Client: How can a small helical binder grip a surface of strands and loops, where greasy side chains lie among charged ones that water already satisfies? My target is Rpo7, a subunit of archaeal DNA-directed RNA polymerase.

Target sequence: MITEAQRNVRIPPKDLGEDISDVIGSLSSETYEGRLEENKSITVLVGDAVPEGPGRIVHGDGAVYQTVKMKQLSYFLVENEVIEGIVVDVLKFGAFIRFGPLDGLLHVSQIMDDRVDVDEANKKIVGKDTGRTLSVGDRVRARVVSIELNEKSPQDSKIGLTMKQPGLGRIEWIDEDAKKASGADPAADGKAAKKKAKPKSEGES

Starting 80-residue minibinder: DRLMRKMYSVLEVFRDEPEAYRILKKETDRFIREKAALYRSEFKALLDFFSILGDKLEENGASDEIIDRFWEHEYNVLFN

Consultant: It has to repay the cost of displacing that water by matching shape and charge. Every structure and outcome here is computed, and none is measured. The starting design has no reliably predicted position on the target.

Client: Does p.Glu74Tyr make it a less effective binder?

Consultant: Yes, it is predicted to be less effective. Helix 4 trades an acid for an aromatic ring, but neither version docks convincingly, so contacts cannot say why.

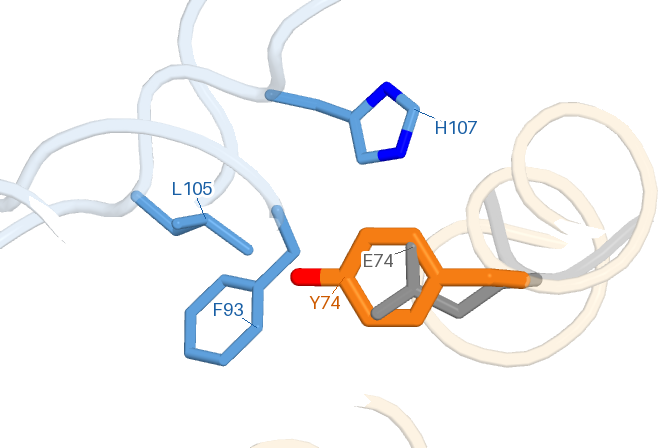
The p.Glu74Tyr site, with the old side chain gray, the new one orange, and target Phe93, Leu105 and His107 blue. Throughout, dashed lines are the polar contacts of just the one model drawn; only those that persist from model to model count as bonds in the text.

Client: Does p.Asp68Asn reduce affinity?

Consultant: Yes, predicted affinity falls. Helix 4 loses a negative charge, and the placement stays too uncertain to interpret. The starting design stands.

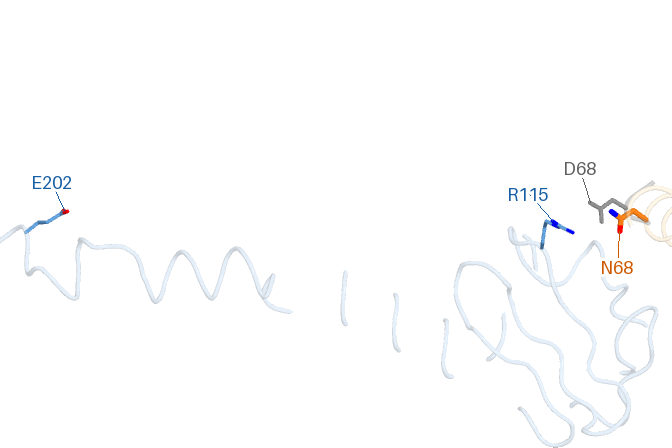
The p.Asp68Asn site with target Arg115 and Glu202.

Client: Is p.Glu27Asp an improvement?

Consultant: Yes, a large predicted improvement, and it carries forward. The binder now takes a defined position. Yet the shorter acid, on helix 2, makes no lasting target contact, so any effect is presumably indirect.

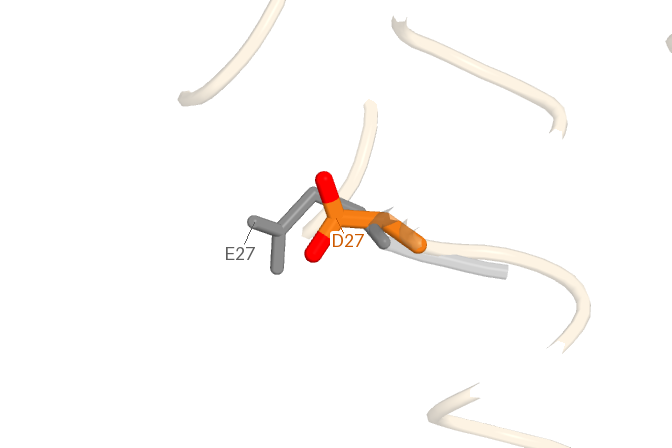
The p.Glu27Asp site, with no target residue near enough to draw.

Client: I'm worried p.Phe79Leu might wreck binding. Should I be?

Consultant: Yes, binding is predicted to worsen sharply. Phe79 on helix 4 nestles against target Leu105, Ser146, Lys158, Ile159 and Gly160, whereas the leucine variant has no settled placement. These strands probably suit a broad, flat ring.

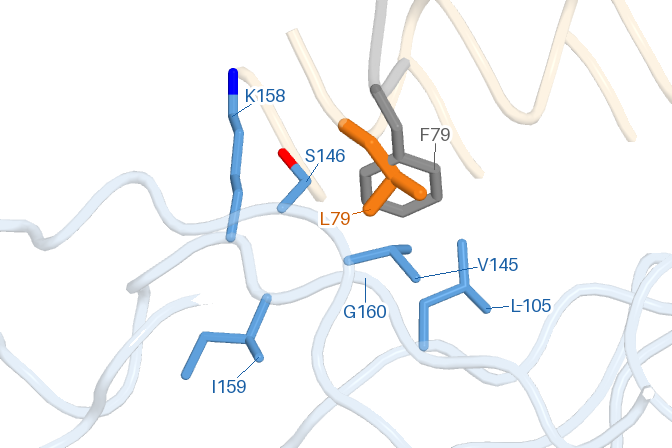
The p.Phe79Leu site with target Leu105, Ser146, Lys158 and Gly160.

Client: Does p.Phe43Asn/p.Lys44Ile/p.Leu78Phe gain or lose affinity against the best design so far?

Consultant: It loses much of its predicted affinity, and the docking becomes uncertain. Beforehand, Phe43 rests on target Leu105 and Lys158, Lys44 forms a salt bridge with target Asp156, and Leu78 makes a backbone hydrogen bond to target Lys158. No single mutation can be blamed.

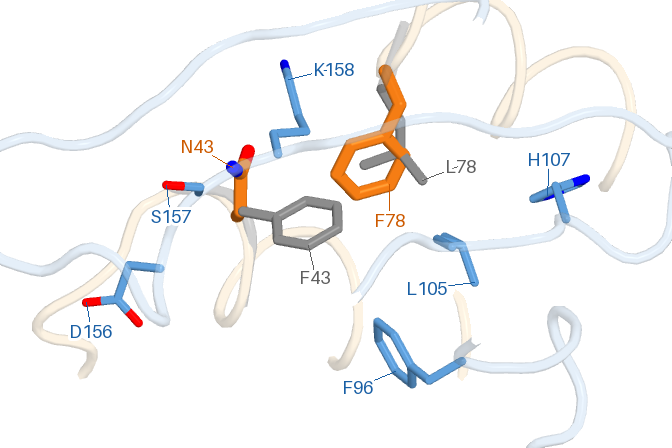
The p.Phe43Asn/p.Leu78Phe sites, overlaid on the earlier pose, with target Leu105, Asp156 and Lys158.

Client: Does p.Trp71Tyr render the binder less effective?

Consultant: Yes, far less effective in the prediction. Trp71 on helix 4 lies against target Lys92, Phe93 and Val108, with a backbone hydrogen bond to target His107. Tyrosine leaves no clear binding mode, perhaps because its smaller, more polar ring cannot cover that patch.

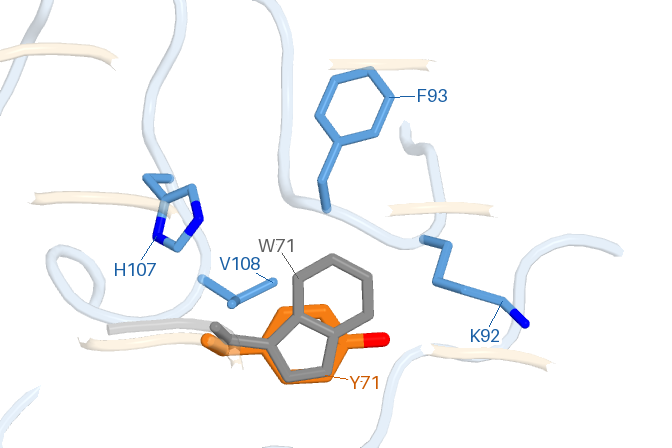
The p.Trp71Tyr site with target Lys92, Phe93, His107 and Val108.

Client: Does p.Ser51Val lower affinity?

Consultant: Yes, modelled affinity drops steeply. Ser51 on helix 3 only grazes target Lys92 and Phe93, yet valine unsettles the whole placement. A branched side chain may crowd this spot.

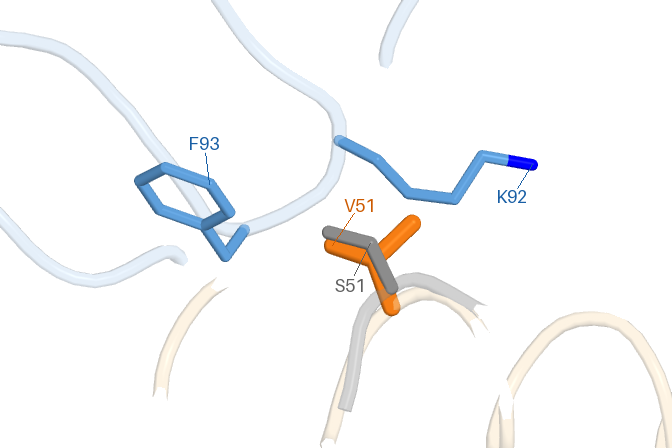
The p.Ser51Val site with target Lys92 and Phe93.

Client: Does p.Phe43Tyr improve binding?

Consultant: Yes, predicted binding improves, and the mutation joins Asp27 in the best design so far. This helix 3 ring leaves target Leu105 but stays on target Lys158, while binder Asp64 gains a salt bridge to target Lys128. The benefit may come from a small shift across the interface.

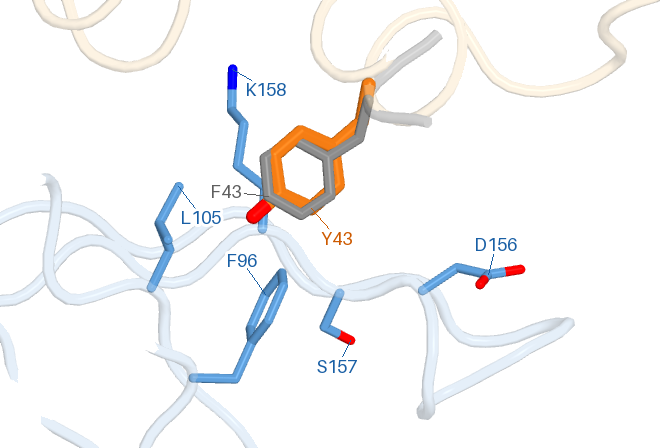
The p.Phe43Tyr site with target Phe96, Leu105 and Lys158.

Client: Should I worry that p.Tyr8Arg ruins binding?

Consultant: No, predicted binding is about the same. Neither residue at this helix 1 position holds on to the target, although binder Tyr43 picks up target Ser157. The mutation is not kept.

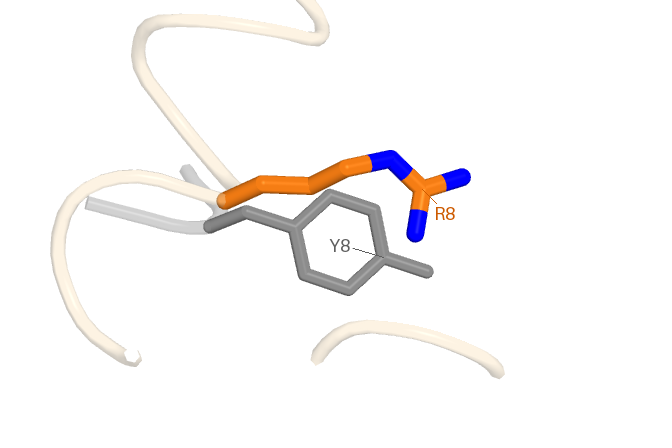
The p.Tyr8Arg site, with no target residue close enough to show.

Client: Explain whether p.Lys44Gln/p.Asp64Glu/p.Trp71Glu gains or loses affinity.

Consultant: It is predicted to lose heavily. Neutral Gln44 merely brushes target Asp156, giving up the salt bridge. Glu64 still pairs with target Lys128 but loses Arg115, and of Trp71's target partners Glu71 retains only Val108. Binder Glu74 newly leans on target His107, apparently too little to compensate.

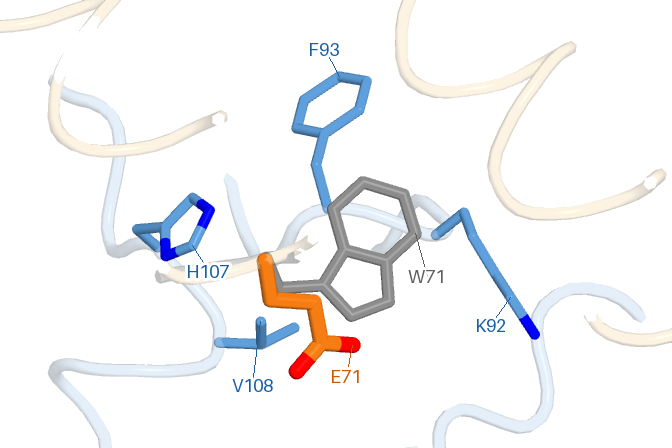
The p.Trp71Glu site with target Lys92, Phe93, His107 and Val108.

Client: Does p.Ala37Gly/p.Gly54Ala/p.Asp68Gln make binding less effective?

Consultant: No, it is predicted to be more effective, and all three carry forward. Position 37 stays out of contact, Ala54 now skims target Lys92, and Gln68 gives up a salt bridge to target Arg115. Binder Asp64 stops packing against that arginine but keeps their charge pairing, while Trp71 swaps its hydrogen bond to target His107 for packing. These contacts do not clearly explain the gain. Alanine may steady helix 3, but this round cannot isolate that.

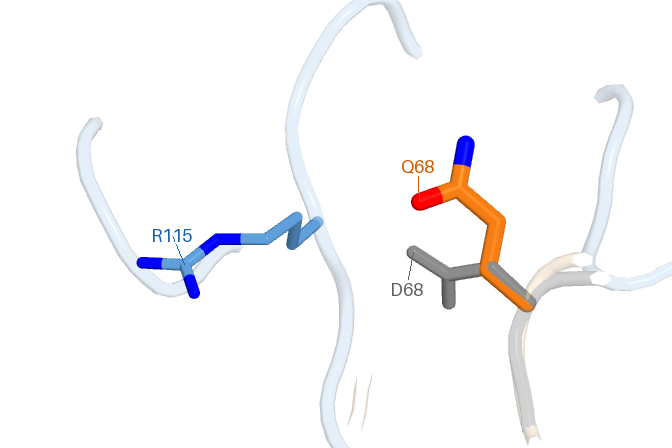
The p.Asp68Gln site with target Arg115.

Client: Does p.Val13Glu/p.Ala54Leu/p.Trp71Tyr reduce affinity?

Consultant: Yes, computed affinity falls greatly. Position 13 makes no lasting contact either way, and Leu54 presses more fully on target Lys92. Tyr71 hydrogen-bonds to that lysine's backbone and keeps target His107 and Val108, but no longer packs against Lys92 or Phe93. Since tyrosine also fares badly alone, it is a likely contributor.

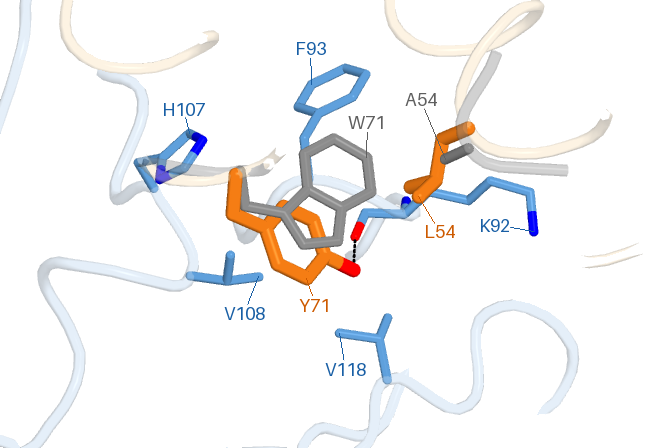
The p.Ala54Leu/p.Trp71Tyr sites with target Lys92, Phe93, His107 and Val108.

Client: Does p.Leu47Trp represent an improvement?

Consultant: No, a large predicted regression. Leu47 on helix 3 sits against target Phe93, and with tryptophan no dependable docking emerges. The double ring is probably too bulky here.

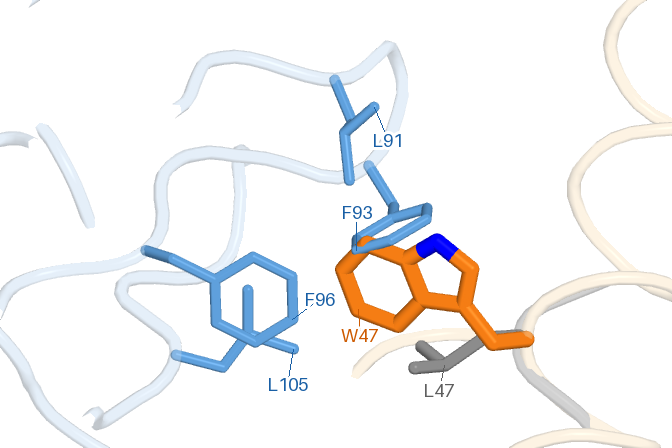
The p.Leu47Trp site, overlaid on the earlier pose, with target Leu91, Phe93, Phe96 and Leu105.

Client: I'm worried about p.Asp64Thr/p.Leu78Met/p.Phe79Ile. Should I be?

Consultant: Yes, binding is expected to be far worse, with no clear placement. Beforehand, Asp64 pairs with target Arg115 and Lys128, Leu78 has its backbone bond to target Lys158, and Phe79 covers the target's strands. Losing the ring echoes the leucine result at position 79, though the other mutations may contribute.

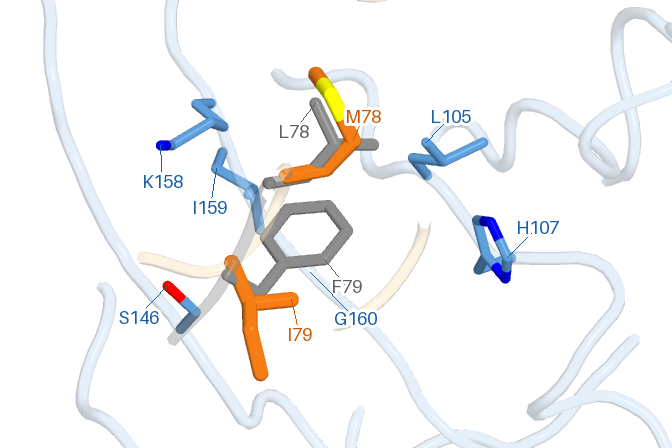
The p.Leu78Met/p.Phe79Ile sites, overlaid on the earlier pose, with target Leu105, Ser146 and Lys158.

Client: Does p.Asp55Thr gain or lose affinity?

Consultant: Neither; predicted affinity is roughly conserved. Asp55 on helix 3 packs and pairs with target Lys92, which threonine hardly reaches. That salt bridge may add little because water competes for both charges. Asp55 stays.

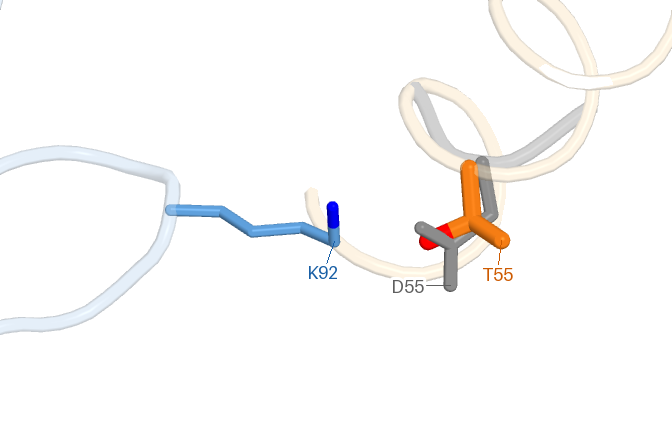
The p.Asp55Thr site with target Lys92.

Client: Does p.Leu47Met/p.Ala54Val/p.Tyr75Trp leave the binder less effective?

Consultant: Yes, less effective as modelled. Met47 keeps target Phe93 and adds Phe96, while Val54 still only grazes target Lys92. Trp75 on helix 4 keeps target His107 and Gln110 and adds Val145 and Gly160. The contacts do not explain the loss, but touching more evidently need not mean fitting better.

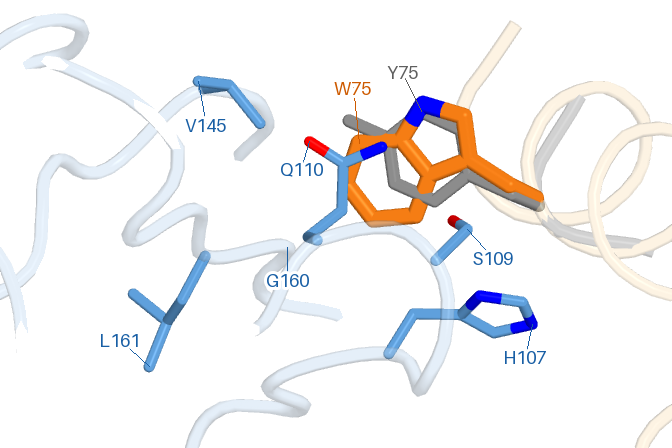
The p.Tyr75Trp site with target His107, Gln110, Val145 and Gly160.

Client: Does p.Tyr43Met/p.Leu47Val/p.Tyr75Trp cut affinity?

Consultant: Yes, predicted affinity falls sharply, and the placement becomes unreliable. In the best design so far, Tyr43 meets target Lys158, Leu47 meets target Phe93, and Tyr75 meets target His107 and Gln110. Reshaping all three plausibly spoils the fit, but their shares cannot be separated.

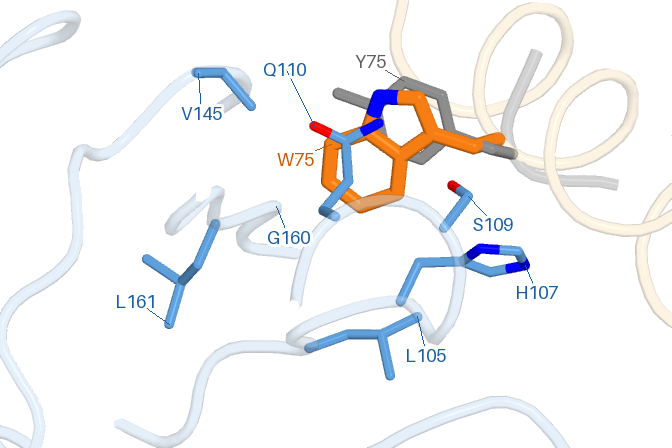
The p.Tyr75Trp site with target Leu105, His107, Gln110 and Val145.

Client: Is p.Phe79Tyr an improvement?

Consultant: No, a large regression in predicted binding. Tyr79 keeps target Ser146 and Gly160 but loses Leu105 and Lys158, and binder Lys44 loses its bridge to target Asp156. A ring alone seems insufficient, since the added hydroxyl may be hard to accommodate.

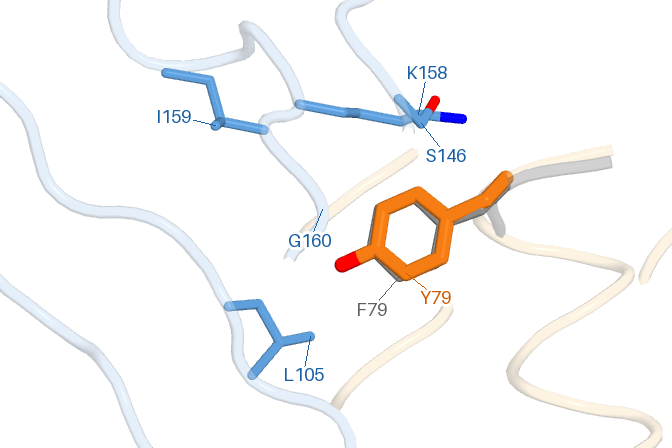
The p.Phe79Tyr site with target Leu105, Ser146, Lys158 and Gly160.

Client: Which design comes out best overall?

Consultant: The one carrying p.Glu27Asp/p.Ala37Gly/p.Phe43Tyr/p.Gly54Ala/p.Asp68Gln. It is predicted to bind far better than the start, with a confidently modelled interface.

Its sequence: DRLMRKMYSVLEVFRDEPEAYRILKKDTDRFIREKAGLYRSEYKALLDFFSILADKLEENGASDEIIQRFWEHEYNVLFN

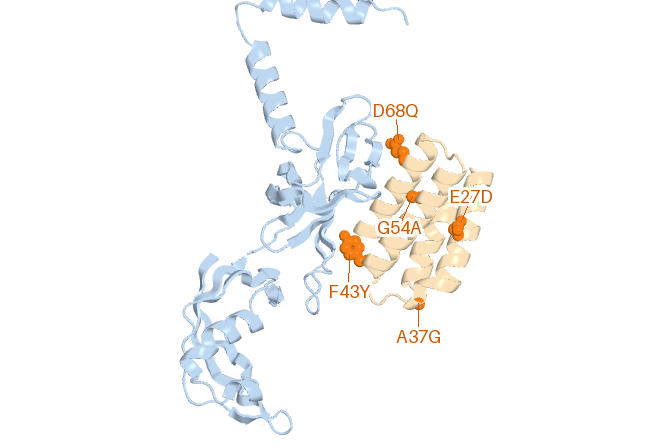
The final complex, with the target pale blue, the binder pale orange, and side chains that differ from the start as orange spheres.

Client: So what does this target want from a binder?

Consultant: The predictions favor a closely fitted nonpolar face on binder helices 3 and 4. The clearest preferences are tryptophan at 71, against target Lys92, Phe93, His107 and Val108, and phenylalanine at 79, against target Leu105, Ser146, Lys158 and Gly160. They also favor tyrosine at 43, medium-sized leucine at 47 and small serine at 51. Away from the interface, aspartate is preferred to glutamate at 27.

Around this core, binder Lys44 pairs with target Asp156, and binder Asp64 with target Arg115 and Lys128. Binder Glu74 and Tyr75 engage target His107, and Leu78 makes a backbone bond to target Lys158, though the separate worth of these contacts is uncertain. The salt bridge from binder Asp55 appears dispensable.

The predictions argue against shrinking Trp71, removing or hydroxylating the ring of Phe79, and adding bulk at 47 or 51.